# Side-chain swaps in a minibinder against a DUF2442 domain

The binder covers a strand surface on a DUF2442 domain-containing protein from the Bacteroidota/Chlorobiota group, along with neighboring loops and helices. Isoleucine, tyrosine, glycine and serine residues offer places to pack, while acidic and basic side chains lie around them.

Target sequence: MSTLVDIEEARAVGMRIEKEMFYVKLEDGREIGVPFTWYWRLAGASEKQRNNWRFISEGYGIHWEEIDEDISIAGILKGKKNPSPPPKRNVKPNVAQ

Starting binder, 90 residues: GATALIDEEKGKLYYSLDDGDFNKAKTVDISGFKVSKEVAKILREIFKKVGASKKSFKKLFKLSKEKAKNLSEKDRKIVEEILEKVLKNQ

Predicted complex (target, then binder):
């Protein structure tokens, strides 16, 4: 029987940006490395844009201002990726900020 | 399940219907509300309990009464008004 951690109760308390990955320090002591290629907006972003981030929702989310990206810690821990932009359609865009 | 993230600086609530996957997240303007940390926590808990279906969004109001019962009357109303905006955003 394994010990389970409630994903939605693990919030970020720190982050560092490296060349190909970002690393999120969680309140429970874990550090999770995430490639920028998991998220097409980050994969296509400049180093300056990748570094322009802030925590939102008391650390349960990360927001990148210049590329309008929002990522939840829960989504990271569940392996939720968005490596490709959606197909072009005449629908309302999902705009954050 | 559903997940909510509250951006107090921008006055926005972002929510996802797909297990914390914010690629398809929707946004509601909450800049007109003074969202305390307690209200934010209750909102996150309500979304955590809601599934992705139409029925689950109708459960938002039932869950708000249960999860917010110990909030002040003012804060309970804030939770309810924000959830009403979420339902209208559907």
């Amino acid at each position: 029987m394994s010990t389970l951690v409630d994903i939605e109760e693990a919030r970020a308390v720190g982050m560092r940006i490296e060349k190909e990955m970002f690393y999120v320090k969680l309140e429970d002591g874990r550090e999770i490395g995430v490639p920028f290629t998991w998220y097409w907006r980050l994969a296509g972003a400049s180093e300056k844009q990748r570094n322009n981030w802030r925590f939102i929702s008391e650390g349960y989310g990360i927001h990148w201002e210049e590329i309008d990206e929002d990522i939840s810690i829960a989504g990271i821990l569940k392996g939720k990726k968005n490596p490709s932009p959606p197909p072009k359609r005449n629908v309302k865009p999902n705009v954050a900020q | 399940g559903a997940t909510a993230l509250i951006d107090e600086e921008k006055g926005k609530l972002y929510y996802s219907l797909d297990d914390g996957d914010f690629n398809k997240a929707k946004t509601v303007d909450i800049s007109g509300f003074k969202v305390s940390k307690e209200v934010a926590k209750i909102l996150r808990e309500i979304f955590k309990k809601v599934g992705a279906s139409k029925k689950s969004f109708k459960k938002l109001f039932k869950l708000s009464k249960e999860k917010a019962k110990n909030l002040s009357e003012k804060d309970r109303k804030i939770v309810e008004e924000i959830l009403e905006k979420v339902l209208k955003n559907q």

Every structure, and every gain, loss or lack of change described here, is computed rather than measured. Each trial applies its swaps to the current lead, initially the starting design. Residues belong to the binder unless marked as the target's.

## Trial 1

The swaps are Ile6→Gln, Tyr14→Phe and Lys24→Leu. In strand 1, the Ile6 backbone hydrogen-bonds to target Ser57; in strand 2, Tyr14 rests against target Ile56 and Asp70. Loop residue Lys24 has no lasting target contact.

The combination is predicted to weaken binding. Gln6 keeps only the backbone-to-backbone bond, Phe14 packs as before, and Arg44 loses its salt bridge to target Glu58. Lost polar contacts may explain the decline.

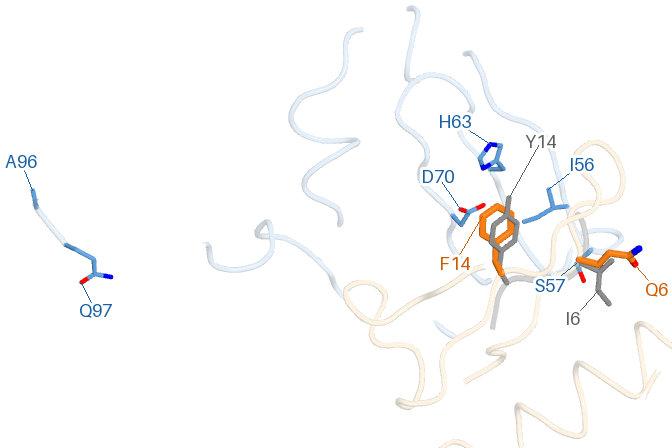
Tyr14→Phe and Ile6→Gln near target Ile56, Ser57 and Asp70, with old side chains gray, new ones orange and target residues blue. Dashes in these pictures mark polar contacts in a single prediction; the discussion ignores those that don't recur across predictions.

## Trial 2

Glu9→Trp, Phe22→Met and Asn23→Lys all fall in loops. Glu9 forms a salt bridge with target Arg54, Phe22 lies against target Asp70 and Ser72, and Asn23 hydrogen-bonds to target Asn82.

The modelled interaction gets stronger, and this variant becomes the current lead. Trp9, Met22 and Lys23 pack against target Arg54, Ser72 and Asn82, respectively. Flexible methionine may fit better than a rigid ring, but the contacts alone do not explain the gain.

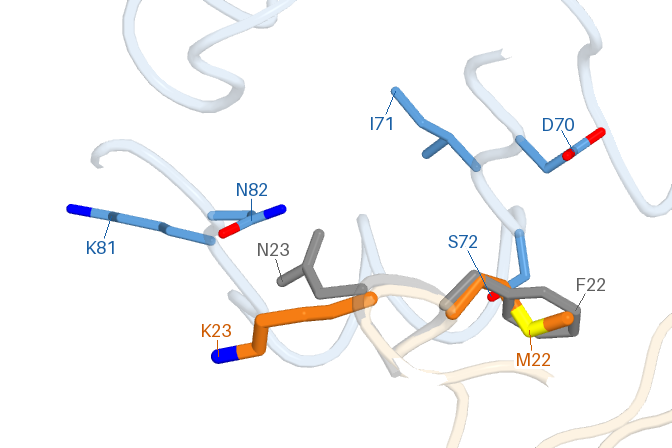
Asn23→Lys and Phe22→Met beside target Asp70, Ser72 and Asn82.

## Trial 3

This trial combines Ala4→Ile and Asp7→Leu in strand 1 with Lys37→Arg in helix 1. Ala4 grazes target Ser57, Asp7 pairs with target Arg54 and touches target Ile56, and Lys37 meets target Glu58.

The predicted effect is strongly negative, and the binder cannot be placed reliably. Leucine's inability to keep the Asp7 salt bridge is one plausible cause.

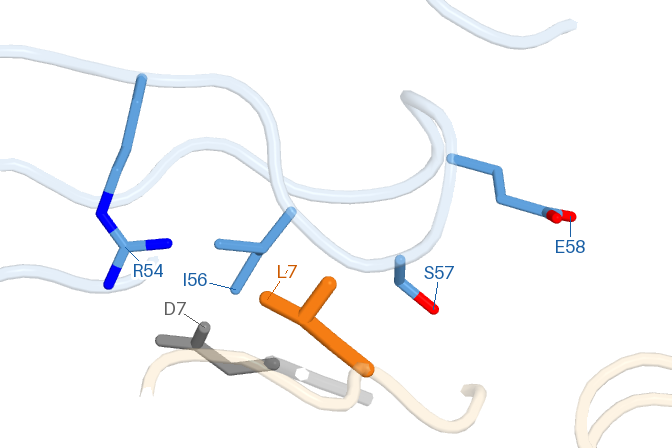
Asp7→Leu, overlaid on the current lead's pose, near target Arg54 and Ile56.

## Trial 4

Asp7→Asn and Asp19→Pro replace the acidic partners of target Arg54 and Lys78, respectively.

The calculation strongly disfavors the pair and yields no dependable binding arrangement. Both negative charges disappear, and proline may also distort its loop; either swap could be responsible.

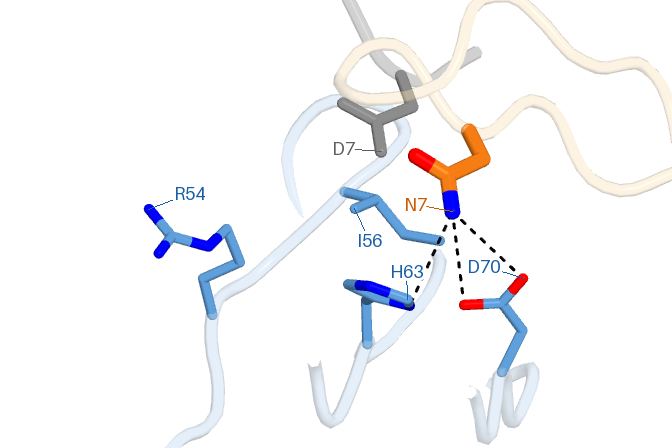
Asp7→Asn with target Arg54, Ile56, His63 and Asp70.

## Trial 5

Lys10→Gln accompanies Tyr14→Phe. Loop residue Lys10 forms a salt bridge with target Glu65, while Tyr14 contacts target Ile56 and Asp70.

Binding is predicted to weaken greatly, and the complex has no well-defined geometry. Phe14 also appears in trial 1, suggesting that a polar tip matters here, although neither trial isolates it.

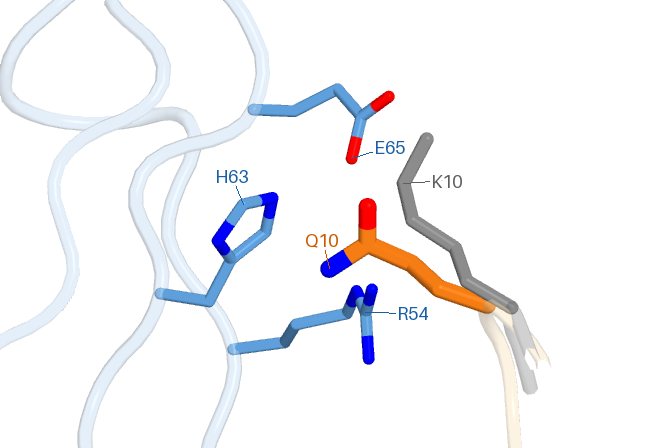
Lys10→Gln, overlaid on the current lead's pose, near target Arg54, His63 and Glu65.

## Trial 6

The strand swaps are Ala4→Leu, Leu5→Met and Tyr14→Phe. Ala4 brushes target Ser57, Leu5 nestles among target Ile56, Ser57, Tyr60, Gly61 and Ser72, and Tyr14 meets target Ile56 and Asp70.

The modelled interaction gets much weaker. Met5 reaches target Asp70 and Ile71 but leaves target Tyr60, and Phe14 loses target Ile56. Branched leucine may fit this patch better, though the missing tyrosine hydroxyl could also contribute.

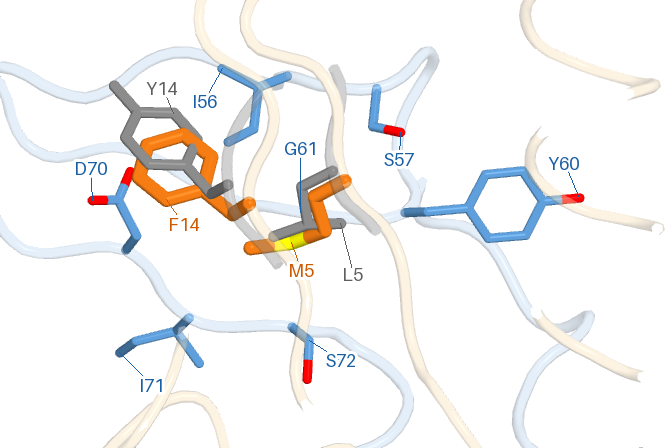
Leu5→Met and Tyr14→Phe among target Ile56, Tyr60, Asp70 and Ile71.

## Trial 7

Lys23→Ser is paired with Lys48→Phe. Lys23 lies against target Asn82, and Lys48, in helix 1, skims target Asp6, Glu8 and Glu9.

The predicted effect is negative. Ser23 retains its neighbor, while Phe48 settles against target Glu8. An aromatic ring probably complements this acidic patch less well than a positive charge.

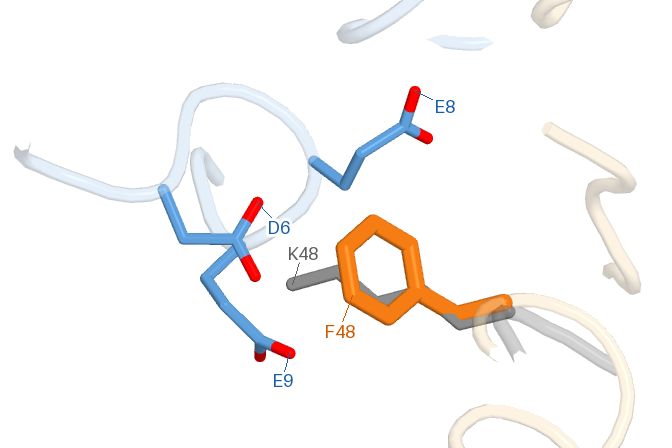
Lys48→Phe facing target Asp6, Glu8 and Glu9.

## Trial 8

Here the swaps are Asp7→Phe, Asp19→Leu and Asp21→Glu. Asp7 and Asp19 form salt bridges with target Arg54 and Lys78, and loop residue Asp21 touches target Lys80.

The calculation disfavors this variant. The binder sits differently, with Phe7 against target Tyr60 and Ala74, and neither Leu19 nor Glu21 stays in contact. The lost salt bridges may help set the original orientation.

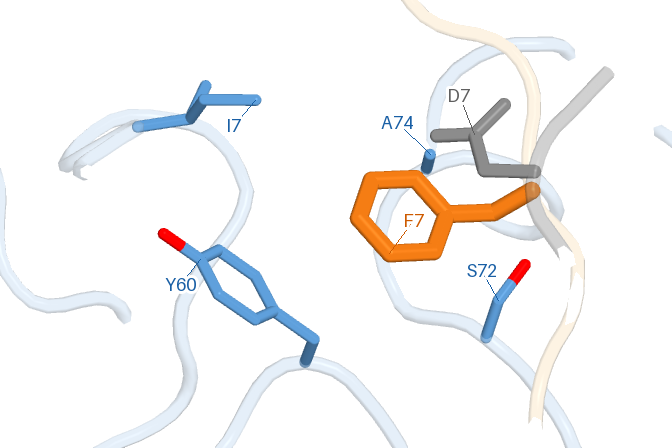
Asp7→Phe near target Tyr60 and Ala74, with the old binder superposed on the new pose.

## Trial 9

Ala4→Ile, Tyr14→Lys and Lys37→Ile are made together. Ala4 just reaches target Ser57, Tyr14 contacts target Ile56 and Asp70, and Lys37 leans on target Glu58.

Predicted binding is essentially unchanged, so the current lead stays. Lys14 gains a salt bridge to target Asp70 but leaves target Ile56, Ile37 only grazes target Glu58, and Met22 loses target Ser72. The gain and losses may cancel.

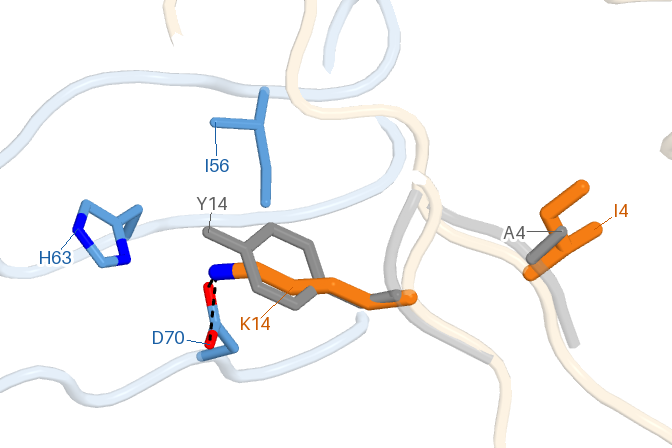
Tyr14→Lys and Ala4→Ile, shown with target Ile56, His63 and Asp70.

## Trial 10

Gly20→Asp comes with Lys37→Ser. The backbone of loop residue Gly20 hydrogen-bonds to target Ser72, and Lys37 contacts target Glu58.

These swaps are predicted to weaken binding sharply. Ser37 hydrogen-bonds to target Glu58, but Asp20 makes no stable contact, Met22 leaves target Ser72, and Asp19 switches from target Lys78 to target Lys80. A side chain at position 20 probably disturbs the loop's close approach.

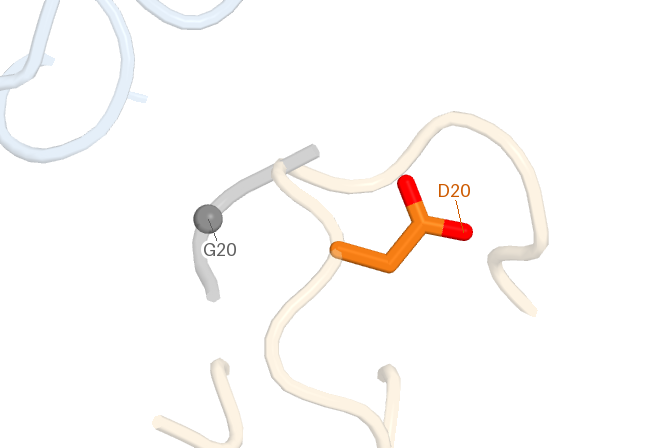
Gly20→Asp, with the old binder superposed on the new pose and no target residue near enough to draw.

## Trial 11

The swaps are Leu5→Tyr, Asp19→Tyr and Asp21→Ser. Leu5 occupies the patch around target Ile56 and Tyr60, while the aspartates engage target Lys78 and Lys80.

The calculation heavily disfavors the set, leaving the binder's placement uncertain. Tyrosine may crowd the leucine site, and the loop loses charges that complement the target's lysines.

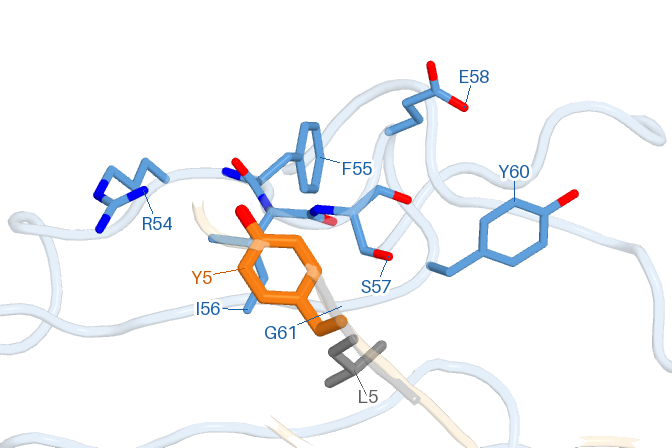
Leu5→Tyr, overlaid on the current lead's pose, among target Ile56, Ser57, Tyr60 and Gly61.

## Trial 12

Met22→Phe and Lys23→Asn restore starting residues where the current lead touches target Ser72 and Asn82.

The modelled interaction becomes far weaker. Asn23 regains its hydrogen bond and Phe22 meets target Asp70, but Gly20 loses its bond to target Ser72, and Asp19 and Asp21 lose packing against the target's lysines. Since Trp9 remains, the gain in trial 2 probably depends on position 22, position 23 or both.

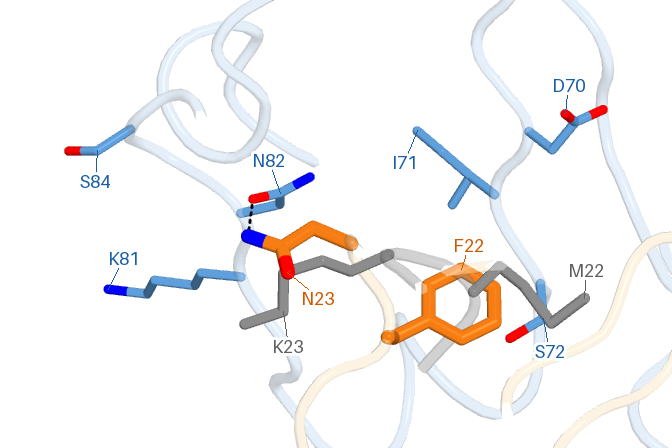
Lys23→Asn and Met22→Phe near target Asp70, Ser72 and Asn82.

## Trial 13

Trp9→Glu is combined with Asp19→Asn. Trp9 rests on target Arg54, and Asp19 forms a salt bridge with target Lys78.

A large negative effect is predicted. Glu9 recovers its salt bridge to target Arg54, while Asn19 holds target Lys78 through packing and a hydrogen bond. Losing the charge at position 19 is the likelier cause.

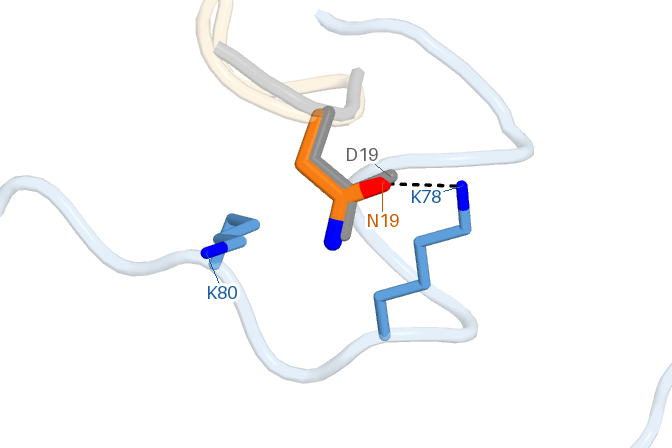
Asp19→Asn beside target Lys78 and Lys80.

## Trial 14

This trial makes Thr3→Gln, Lys10→Trp and Gly20→Ser. In strand 1, Thr3 lightly touches target Ser72, which also bonds to the Gly20 backbone. Lys10 pairs with target Glu65.

Binding is predicted to weaken severely, and no reliable complex emerges. As in trial 10, replacing glycine may disrupt the loop, though the other swaps cannot be excluded.

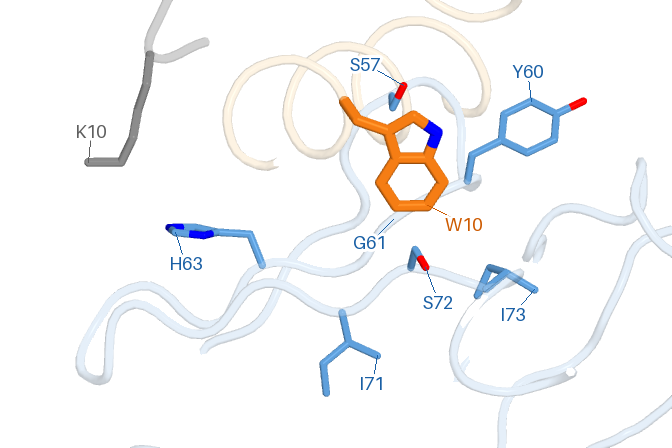
Lys10→Trp, overlaid on the current lead's pose, with target Tyr60, His63 and Ser72.

## Trial 15

Trp9→Ala, Asp21→Asn and Ser53→Pro alter loop positions. Trp9 contacts target Arg54, Asp21 contacts target Lys80, and Ser53 has no persistent target partner.

The variant is disfavored by the calculation. Ala9 scarcely reaches target Arg54, Asn21 keeps its contact, and Pro53 gains none. Reduced packing at position 9 or lost charge at position 21 could account for this.

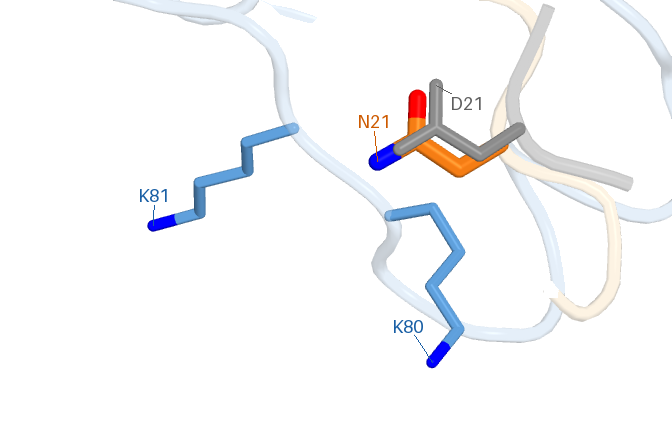
Asp21→Asn next to target Lys80 and Lys81.

## Trial 16

Trp9→Glu is now paired with Tyr14→Lys. Trp9 lies against target Arg54, and Tyr14 against target Ile56 and Asp70.

The pair is predicted to strengthen binding and is carried into the current lead. Glu9 forms a salt bridge with target Arg54, and Lys14 with target Asp70. Charge complementarity probably helps, although neither swap is tested alone. Glu9's presence here also points to Asn19 as the liability in trial 13.

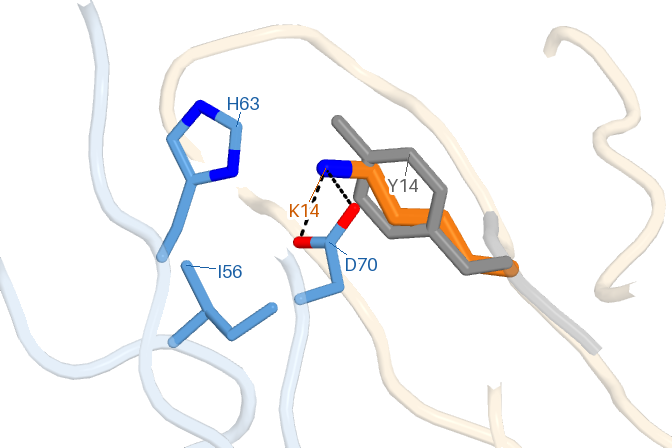
Tyr14→Lys near target Ile56, His63 and Asp70.

## Trial 17

The swaps are Asp21→Trp and Met22→Thr. Asp21 touches target Lys80, and Met22 now packs against target Ile71 and Ser72.

The modelled interaction gets weaker. The binder shifts, leaving both new side chains with only glancing contacts. Lys24 gains a salt bridge to target Asp68, but Gly20 loses its backbone bond, and Asp19 and Lys23 lose packing. The redistributed bulk probably unseats the loop.

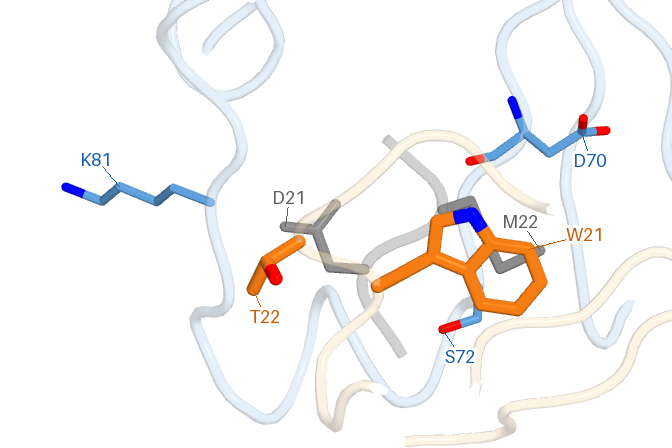
Met22→Thr and Asp21→Trp near target Asp70, Ser72 and Lys81, with the old binder superposed on the new pose.

## Trial 18

Leu5→Glu accompanies Gly20→Asn. Leu5 fills the patch around target Ile56 and Tyr60, and Gly20 hydrogen-bonds to target Ser72.

The predicted effect is strongly negative, with no trustworthy placement of the binder. Burying a carboxylate at the leucine site is probably costly, as is restricting the glycine backbone.

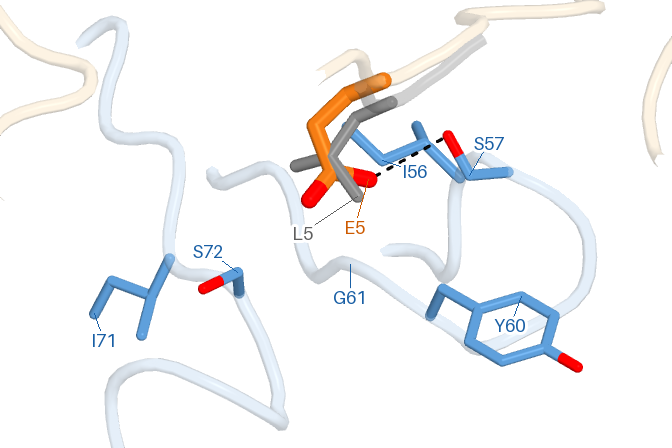
Leu5→Glu among target Ile56, Tyr60, Gly61 and Ser72.

## Trial 19

Lys10→Glu, Lys23→Ser and Glu80→Leu are combined. Lys10 pairs with target Glu65, Lys23 touches target Asn82, and Glu80, in helix 3, has no regular target contact.

The calculation favors this variant, which becomes the current lead. Glu10 hydrogen-bonds to target His63 despite the nearby negative charges of target Glu65 and Asp68. Ser23 keeps its neighbor, and Leu80 stays off the interface. Asp19 gains a salt bridge to target Lys80, and Arg44 a hydrogen bond to target Ser57. These bonds may outweigh the repulsion, but no single swap can be credited.

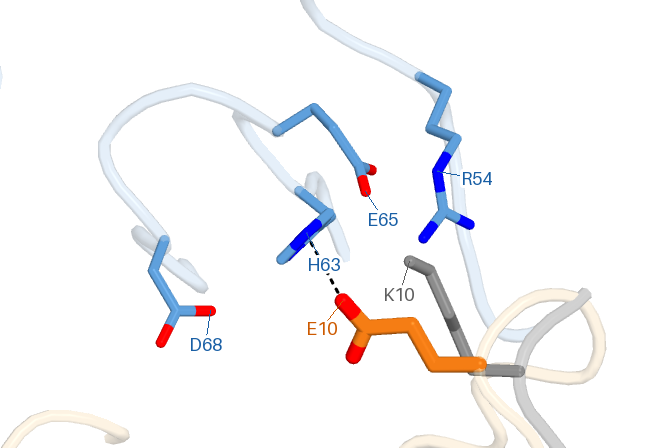
Lys10→Glu with target Arg54, His63, Glu65 and Asp68.

## The best design and what the predictions favor

The best design is that of trial 19: GATALIDEEEGKLKYSLDDGDMSKAKTVDISGFKVSKEVAKILREIFKKVGASKKSFKKLFKLSKEKAKNLSEKDRKIVLEILEKVLKNQ

It differs from the start by Lys10→Glu, Tyr14→Lys, Phe22→Met, Asn23→Ser and Glu80→Leu. Its predicted binding is much stronger, and its interface is modelled with confidence.

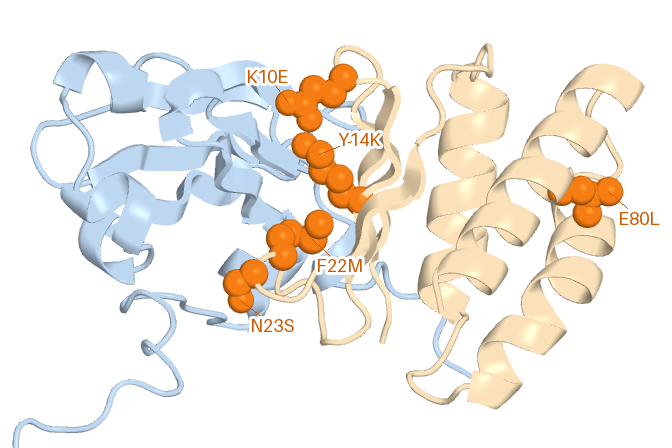
The final complex, with the target pale blue, the binder pale orange and side chains that differ from the start as orange spheres.

Because swaps are made in groups, preferences at individual positions remain inferences. At the center, the predictions favor leucine at position 5 against target Ile56 and Tyr60, with the backbone of position 6 paired to target Ser57. They favor glycine at position 20 for the backbone bond to target Ser72, and flexible methionine at position 22 beside it. Position 23 accommodates lysine or serine.

Around this center, the predictions mostly favor complementary charges: acids at positions 7 and 9 for target Arg54, lysine at position 14 for target Asp70, and aspartates at positions 19 and 21 near target Lys78 and Lys80. Arg44 faces target Glu58, and Lys48 faces target Asp6 and Glu9. Position 10 can trade its salt bridge for a hydrogen bond to target His63.

The predictions favor avoiding replacements for Leu5 or Gly20, neutral residues in place of Asp7 or Asp19, and phenylalanine at positions 14, 22 or 48.